The target was holo-[acyl-carrier-protein] synthase from a candidate division Zixibacteria bacterium.

Target sequence: MNEENLQSSFFEKNVSLGVDIESIERFKEMISRFKRSTLKRIYTETELKYCFSKINPAPSLAARFAFKEAAFKALSPLGERIYHRQVEINNSSSGAPQARFVSEELNSKYLLKVTLSHSRHDAIAFVAAIKRDDS

Starting nanobody, numbered sequentially along its chain: EVQLVESGGGLVQTGGSLRLSCTASGSGTFGHFMGWYRQVPGTQYELVAGILGSYLILYEDSVKGRFTISRDNAKNTLYLQMNSLKPEDTGMYYCAGGMRGSSTLSWGQGTQVTVSS

Structure prediction before any mutation:
């Protein structure tokens, strides 16, 4: 095995990345006519409670949508297909955002790492999906 | 500048079908959101059907199973197939899309759907 194959094989087998960016204003306009029941098809109840605790929930909602899209992109090369409600961001008691699957089965297969940022105009999420070795 | 052009509205009897089309003109392409909203007279706009992100398809409960949203990326066109139409489906139907490179939503001018008894 040559050096090139060893390093490339590690990243291609074990780590996959995803990124997504959302316009906060466009996102706010899009969801302004969504019923609560429609939002529940996108977000978990934990996420909705957190986002709507803010005076302006749109930046937090856009960031979490960007996270779900980034997670989808990161997991697809690893052969895992997910829907938006199957992943969430939970905030610890210290306030730090933590990515996880809703399903403990998927949490046992993958580690998700997330970082979020936003400006006045855009929200961005960067996700790393890391394959766990359970066997 | 991107312009959304709807077509396919009209008058139809209860139980009938219509297919709405929405084409993005100019250099714009649809991004993460494409959807149909409607306004029944005297009410607010509501989402009828939408394609959100990579895979999520959303339907209003009252149209689920009767309406089908789809897209043709090569033609830059969004469709709404409306089957088993009912008088309560009567309203103005608007196409909306988040276009690539735009910070705002683009809206069509609307197309009237009227379902008679």
């Amino acid at each position: 095995m040559n050096e090139e194959n060893l390093q490339s094989s590690f990243f291609e087998k074990n780590v996959s990345l995803g990124v997504d960016i959302e316009s906060i204003e466009r996102f706010k306009e899009m969801i302004s006519r969504f019923k609560r029941s429609t939002l529940k098809r996108i977000y978990t109840e934990t996420e909705l409670k957190y986002c709507f605790s803010k005076i302006n929930p749109a930046p937090s909602l856009a960031a979490r949508f960007a996270f779900k899209e980034a997670a989808f992109k990161a997991l697809s090369p690893l052969g895992e297909r997910i829907y938006h409600r199957q992943v969430e961001i939970n905030n610890s008691s210290s306030g730090a955002p933590q990515a996880r699957f809703v399903s403990e089965e998927l949490n046992s297969k993958y580690l998700l790492k997330v970082t979020l940022s936003h400006s006045r105009h855009d929200a961005i999420a960067f996700v790393a999906a890391i394959k766990r070795d359970d066997s | 500048e991107v312009q959304l052009v709807e077509s396919g509205g009209g008058l139809v009897q209860t139980g009938g079908s219509l297919r709405l089309s929405c084409t993005a003109s100019g250099s714009g392409t649809f991004g993460h959101f494409m959807g149909w909203y409607r306004q029944v007279p005297g009410t607010q706009y509501e989402l009828v059907a939408g394609i959100l992100g990579s895979y999520l398809i959303l339907y209003e409960d009252s149209v689920k199973g009767r309406f089908t949203i789809s897209r043709d990326n090569a033609k830059n066109t969004l469709y709404l197939q409306m089957n088993s139409l009912k008088p309560e489906d009567t309203g103005m139907y608007y196409c909306a899309g988040g276009m690539r490179g735009s910070s705002t939503l683009s809206w069509g001018q609307g197309t009237q759907v009227t379902v008679s008894s």

All structures and binding effects here came from computer prediction, so they are plausible estimates rather than measurements.

The first step, Leu58Ser, was predicted to make the binder hold the target far more loosely. Leu58, in CDR2, had rested against the target's Phe34, Thr38 and Arg41. With serine, the binder could not be placed reliably. A small polar side chain probably could not cover the greasy surface that leucine had buried. The starting sequence remained the working design.

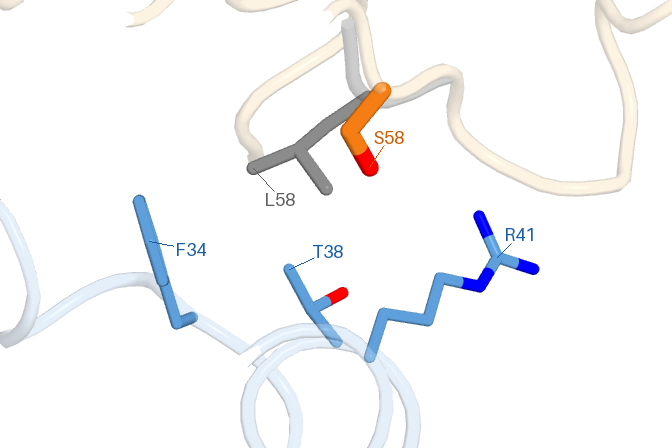
Leu58Ser laid onto the earlier pose near the target's Phe34, Thr38 and Arg41, with the old side chain gray, the new one orange and target residues blue. The close-ups each come from a single predicted structure, whose polar contacts are dashed; a bond that most other predictions lack is treated as absent in the text.

In the CDR2 mutant Gly53Phe/Ser54Thr/Tyr59Thr, computed binding was greatly diminished. Phe53 lay against the target's Phe65, Glu69 and His84, gaining contact over glycine. However, the backbone hydrogen bonds from binder positions 54 and 59 to the target's Glu69 and Arg41 disappeared, and the binder's Leu52 and Leu56 each lost some hydrophobic contact. The loop may have seated less well, though no single replacement could be blamed. All were dropped.

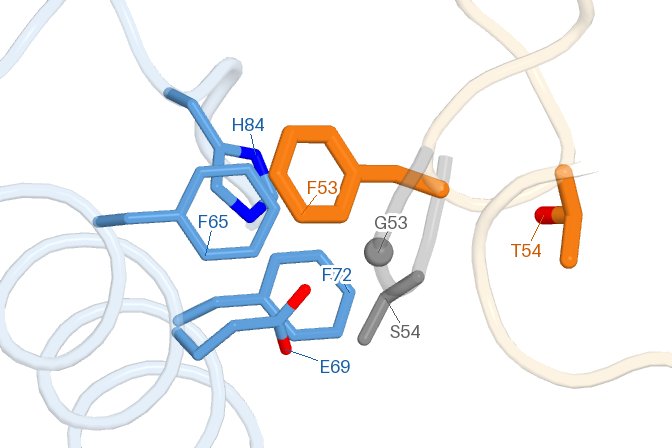
Gly53Phe and Ser54Thr beside the target's Phe65, Glu69, Phe72 and His84.

With His32Arg introduced in CDR1, predicted affinity rose. Histidine had made a hydrogen bond to the target's Glu22, whereas arginine formed salt bridges with Asp20, Glu22 and Glu69. Arginine is long and reliably positive, and its guanidinium group can engage several carboxylates, which probably suited this acidic cluster. Arg32 entered the working design.

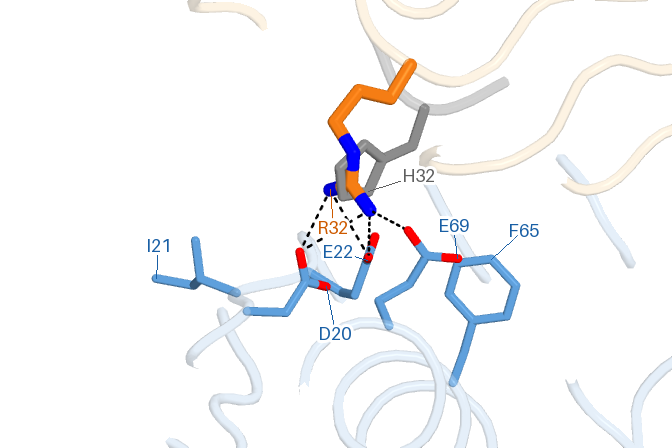
His32Arg with the target's Asp20, Glu22 and Glu69.

Leu52Asn/Tyr55Asn/Ser102Val sharply lowered expected affinity and left the binder's placement uncertain. In CDR2, Leu52 had nestled among the target's Met30, Phe34 and Phe65, while Tyr55 had touched Phe72 and hydrogen-bonded to His84. In CDR3, Ser102 had made a backbone hydrogen bond to the target's Arg26. Putting small polar amides against hydrophobic surfaces was a plausible cause, but the effects could not be separated. The working design was unchanged.

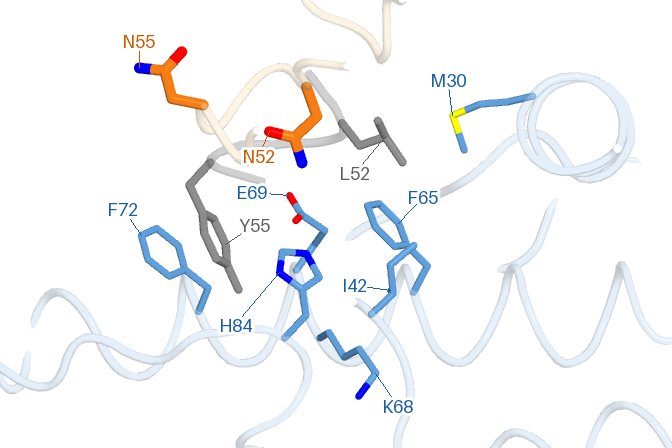
Leu52Asn and Tyr55Asn laid onto the earlier pose, near the target's Met30, Phe65, Phe72 and His84.

For Phe33Asn/Tyr55Arg/Ser103Arg, the predicted change in binding was an increase. In CDR1, position 33 exchanged nonpolar contact with the target's Met30 for a hydrogen bond to Glu22. Arg55 stayed against the target's Phe72 and hydrogen-bonded to the backbone of Ile82 instead of to His84. Arg103, in CDR3, gave up backbone bonds to the target's Ser23 and Arg26 and leaned on His121. The binder's Arg32 lost its bridge to the target's Glu69 but reached the Ile21 backbone. The gain belonged to the set, and all three replacements were carried forward.

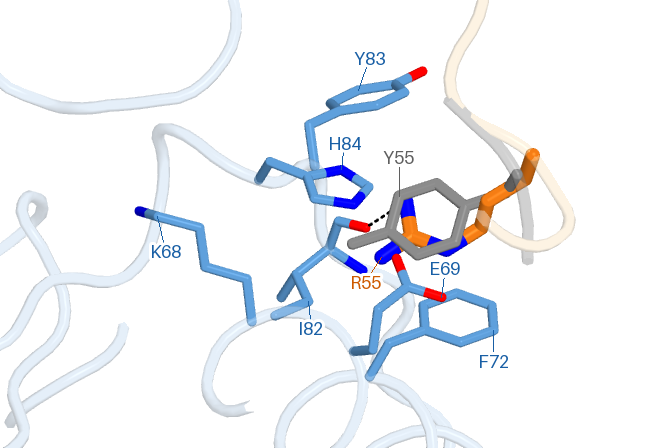
Tyr55Arg near the target's Glu69, Phe72, Ile82 and His84.

The Leu56Tyr/Gly98Thr/Arg103Lys binder was predicted to bind much more loosely, and no dependable arrangement of the complex emerged. Leu56 had sat against the target's Ile42 and His84, Gly98 in CDR3 had grazed Arg26, and Arg103 had met His121. Extra bulk at 56 or 98 might have crowded the interface, but there were no trustworthy new contacts to confirm this. The set was discarded.

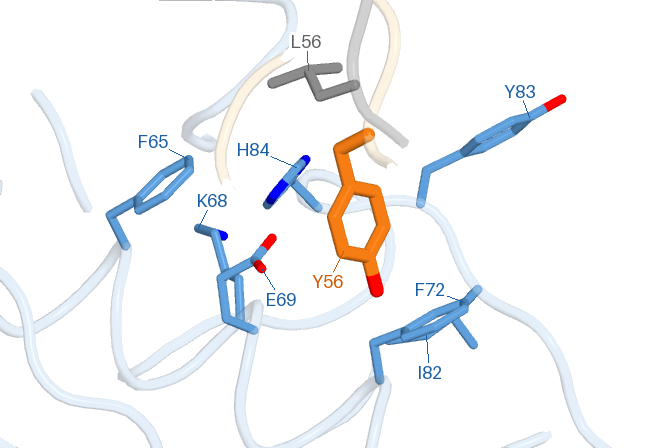
Leu56Tyr near the target's Phe65, Phe72 and His84.

In the Asn33Ile mutant, modelled binding was strongly diminished. Isoleucine made nonpolar contact with the target's Met30 but could not replace asparagine's hydrogen bond to Glu22. The binder's Met99 also lost its backbone bond to the target's Arg26, and new polar contacts from the binder's Arg32 and Arg103 did not compensate. This single replacement suggested that a polar partner for the acidic cluster was worth more here than hydrophobic contact. Asn33 stayed.

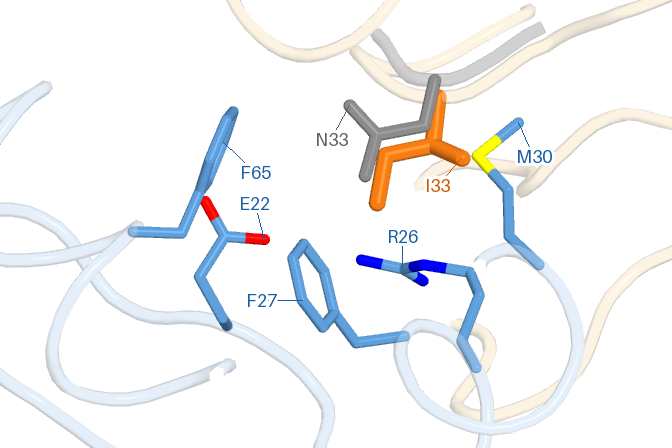
Asn33Ile beside the target's Glu22, Arg26 and Met30.

With Leu52Arg/Gly53Leu/Tyr59Asn introduced, predicted affinity fell steeply. Arg52 left leucine's hydrophobic patch to form salt bridges with the target's Asp20, Glu22 and Glu69, coming close to the like-charged Lys73. Leu53 found no steady partner, and position 59 still only skimmed the target's Arg41. The binder shifted, and its Asn33, Tyr37 and Leu47 lost their respective contacts with the target's Glu22, Met30 and Phe34. The new salt bridges apparently came at the expense of the wider fit, and the set was dropped.

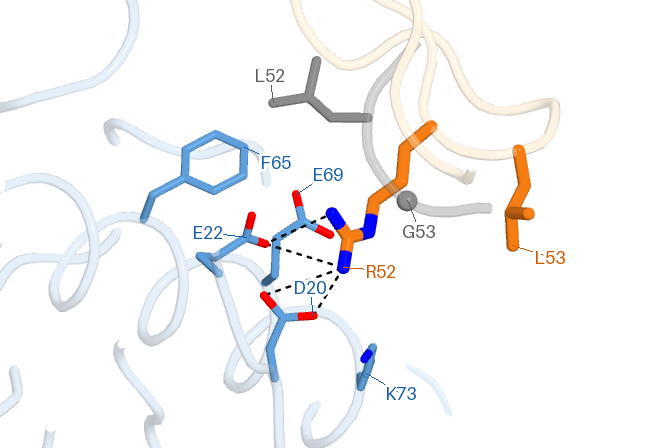
Leu52Arg and Gly53Leu near the target's Asp20, Glu22, Glu69 and Lys73, with the old binder laid onto the new pose.

Arg103Val left expected affinity about the same. Arginine had leaned on the target's His121, whereas valine only brushed Ser23, Glu25 and Arg26. A salt bridge from the binder's framework Glu46 to the target's Lys35 also went. Since so different a side chain was tolerated, the His121 contact probably contributed little. The working design kept Arg103.

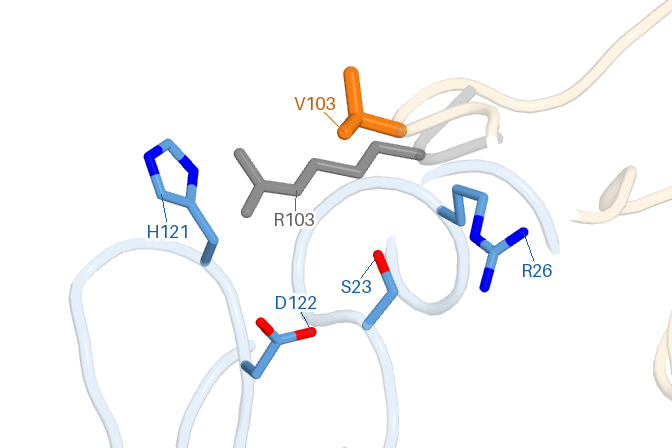
Arg103Val near the target's Ser23, Arg26, His121 and Asp122.

For Leu52Lys/Ser102Glu/Arg103Lys, the predicted change in binding was a large decrease, with no reliable placement on the target. Ser102 and Arg103 had contacted the target's Arg26 and His121, while Leu52 had covered Met30, Phe34 and Phe65. Burying a charge in that nonpolar patch would be costly, making Lys52 a reasonable suspect, though it was not tested alone. None of these replacements was kept.

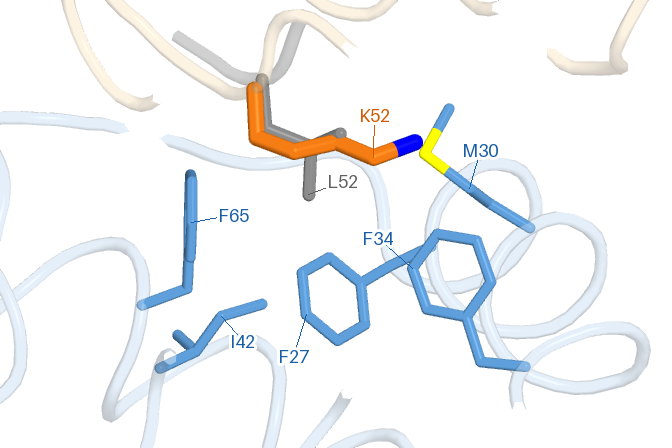
Leu52Lys among the target's Phe27, Met30, Phe34, Ile42 and Phe65.

The Leu58Trp binder was predicted to bind far more loosely. Leucine had fitted against the target's Phe34, Arg41 and Ile42. Tryptophan touched Thr38 and Arg41 but lost both hydrophobic partners. Since the smaller serine had also fared badly, this site appeared to need a nonpolar side chain of about leucine's size and shape. Leu58 was retained.

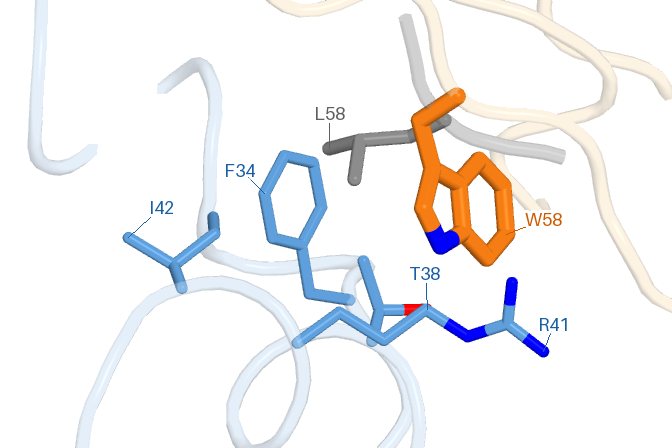
Leu58Trp with the target's Phe34, Thr38, Arg41 and Ile42.

In the mutant Gly53Lys/Ala96Asp/Ser102Gln, computed binding was greatly diminished. Lys53 formed salt bridges with the target's Asp20 and Glu22, and Asp96 in CDR3 paired with Arg26, where glycine and alanine had offered little. Gln102 lost the backbone bond to that arginine. The binder moved, bringing its framework Gln44 against the target's Phe34 and Lys35, while its Arg32 and Asn33 lost Glu22 and its Tyr37 lost Met30. The new charge pairs seemed to displace established contacts rather than add to them. The working design stood.

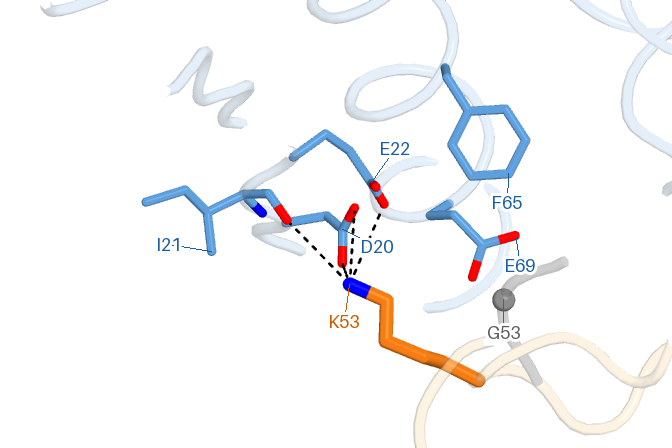
Gly53Lys beside the target's Asp20, Ile21 and Glu22.

With Gly35Val introduced in CDR1, predicted affinity rose. Glycine, having no side chain, had scarcely reached the target's Met30, while valine settled against it. Elsewhere, the binder's Arg103 gained a backbone bond to the target's Ser23, and its Glu46 lost the bridge to Lys35. Valine probably filled a small nonpolar gap without disturbing the overall fit, and it joined the working design.

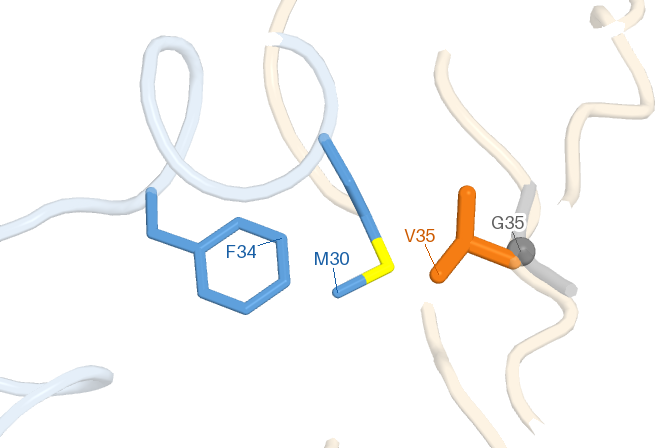
Gly35Val beside the target's Met30 and Phe34.

Arg103Lys kept expected affinity essentially unchanged. In the current working design, arginine contacted the target's Ser23 and His121 and formed a salt bridge with Asp122. Lysine made only glancing contact with Ser23 and Arg26. As with valine, losing arginine's contacts cost little, which also suggested that Lys103 had not driven the losses in the earlier combinations containing it. Arg103 remained.

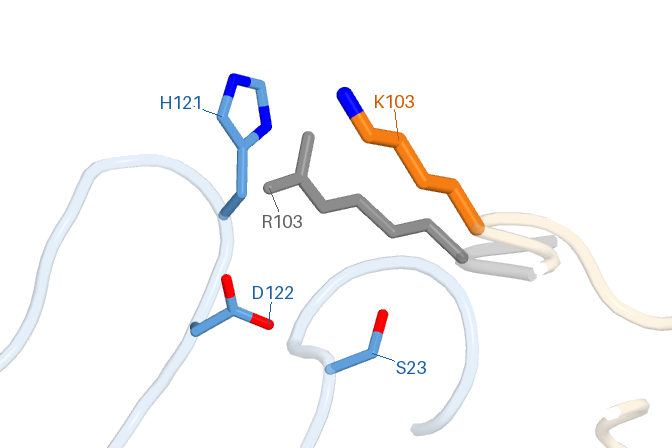
Arg103Lys near the target's Ser23, His121 and Asp122.

For Ser54Tyr/Arg103Ile/Leu105Thr, the predicted change in binding was a large decrease. Tyr54 gained contact with the target's Phe72 and a backbone bond to Glu69, while Ile103 lost arginine's contacts. In CDR3, Leu105 had spanned the target's Arg26, Glu29 and Met30, but threonine engaged only Glu29, adding a hydrogen bond. Given the tolerance at 103, lost coverage at 105 was a plausible cause, although Tyr54 could not be excluded. The set was not adopted.

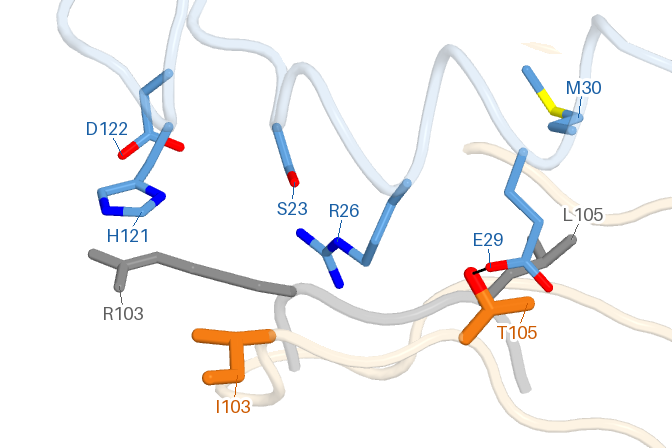
Leu105Thr and Arg103Ile near the target's Arg26, Glu29, Met30 and His121.

The Leu56Gly binder was predicted to bind about as tightly as the working design. Glycine gave up leucine's contact with the target's Ile42 and hardly reached His84. Other contacts rearranged: the binder's Ser54 hydrogen-bonded to the target's Glu69, its Arg55 switched from the Ile82 backbone to that of Arg81, and its Asn33 traded Glu22 for Phe65. These adjustments may have offset the losses. Leu56 appeared dispensable, but was kept.

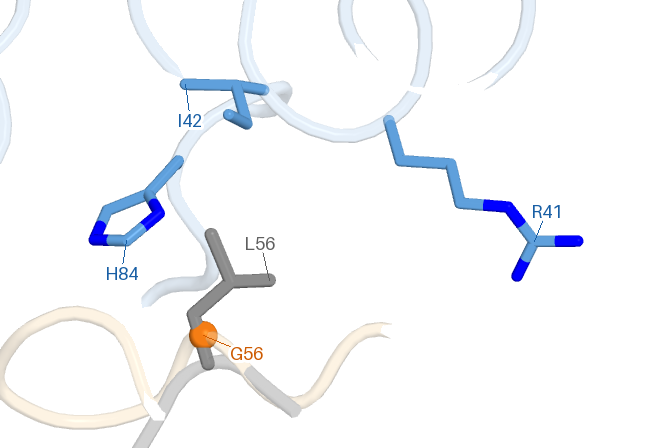
Leu56Gly near the target's Arg41, Ile42 and His84.

In the mutant Asn33Thr/Leu52Asp/Arg55Ala, modelled binding was severely diminished, and the binder's position became uncertain. Asn33 had contacted the target's Glu22 and Met30, Leu52 had covered Met30 and Phe65, and Arg55 had formed a salt bridge with Glu69 while meeting Phe72 and Ile82. The replacements put all these contacts at risk and added a negative charge near an acidic region. Their separate costs were unknown, and none was carried forward.

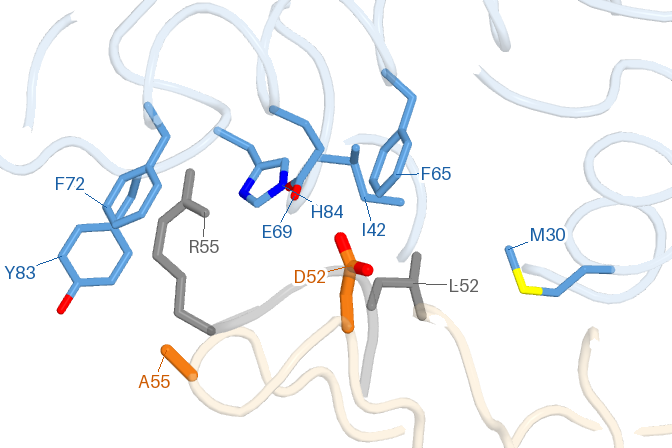
Leu52Asp and Arg55Ala laid onto the earlier pose, near the target's Met30, Phe65, Glu69 and Phe72.

With Ser102Asp introduced, predicted affinity held roughly steady. Aspartate preserved the backbone hydrogen bond to the target's Arg26 and added no salt bridge. Because the contact ran through the main chain, this change of side chain probably mattered little. Ser102 stayed.

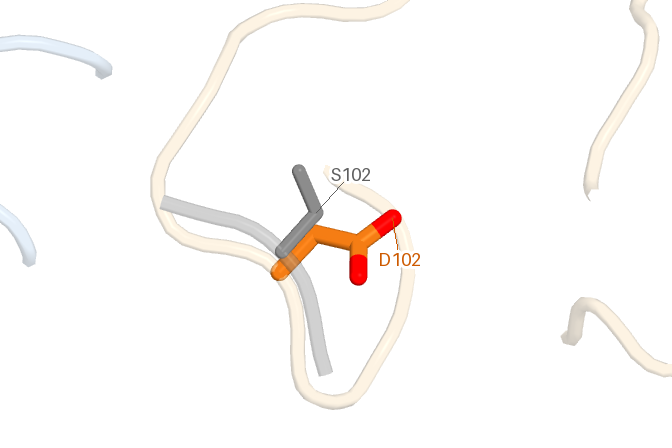
Ser102Asp, with no target residue close enough to be drawn.

The best design overall carried His32Arg/Phe33Asn/Gly35Val/Tyr55Arg/Ser103Arg. It was predicted to bind far better than the starting nanobody, and its interface was modelled with confidence.

Final sequence: EVQLVESGGGLVQTGGSLRLSCTASGSGTFGRNMVWYRQVPGTQYELVAGILGSRLILYEDSVKGRFTISRDNAKNTLYLQMNSLKPEDTGMYYCAGGMRGSRTLSWGQGTQVTVSS

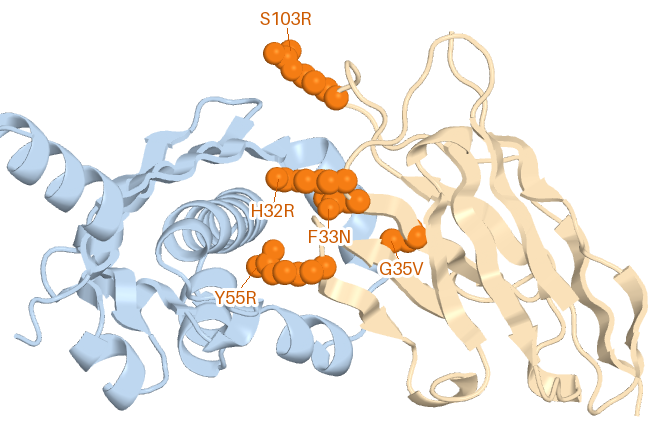
The final complex, with the target pale blue, the binder pale orange and the side chains that differ from the start as orange spheres.

Taken together, the predictions favored a binder that matched two neighboring target surfaces. The acidic cluster of Asp20, Glu22 and Glu69 was best served by a long cation at binder position 32 and a small hydrogen-bonding amide at 33. Arginine at 55 also suited Glu69 and the adjacent Phe72, although its benefit was never isolated. The hydrophobic surface around the target's Met30, Phe34, Ile42 and Phe65 favored well-fitted aliphatic side chains: valine at binder position 35, leucine at 58, and probably leucine at 52 and 105.

Around these, the binder's framework residues Tyr37, Tyr45, Leu47 and Trp107 lined the target's stretch from Glu29 to Phe34, its Glu60 paired with Lys35, and its CDR3 backbone held Arg26. Binder positions 56, 102 and 103 tolerated the single replacements tried, without predicted gain.

The predictions argued against serine or tryptophan at binder position 58 and isoleucine at 33. Every combination that made 52 polar or charged, or enlarged Gly53, also fared badly, though those effects were never separated from their companions. Above all, the predictions favored adding contacts within the existing fit and avoiding new salt bridges that came with a displaced binder.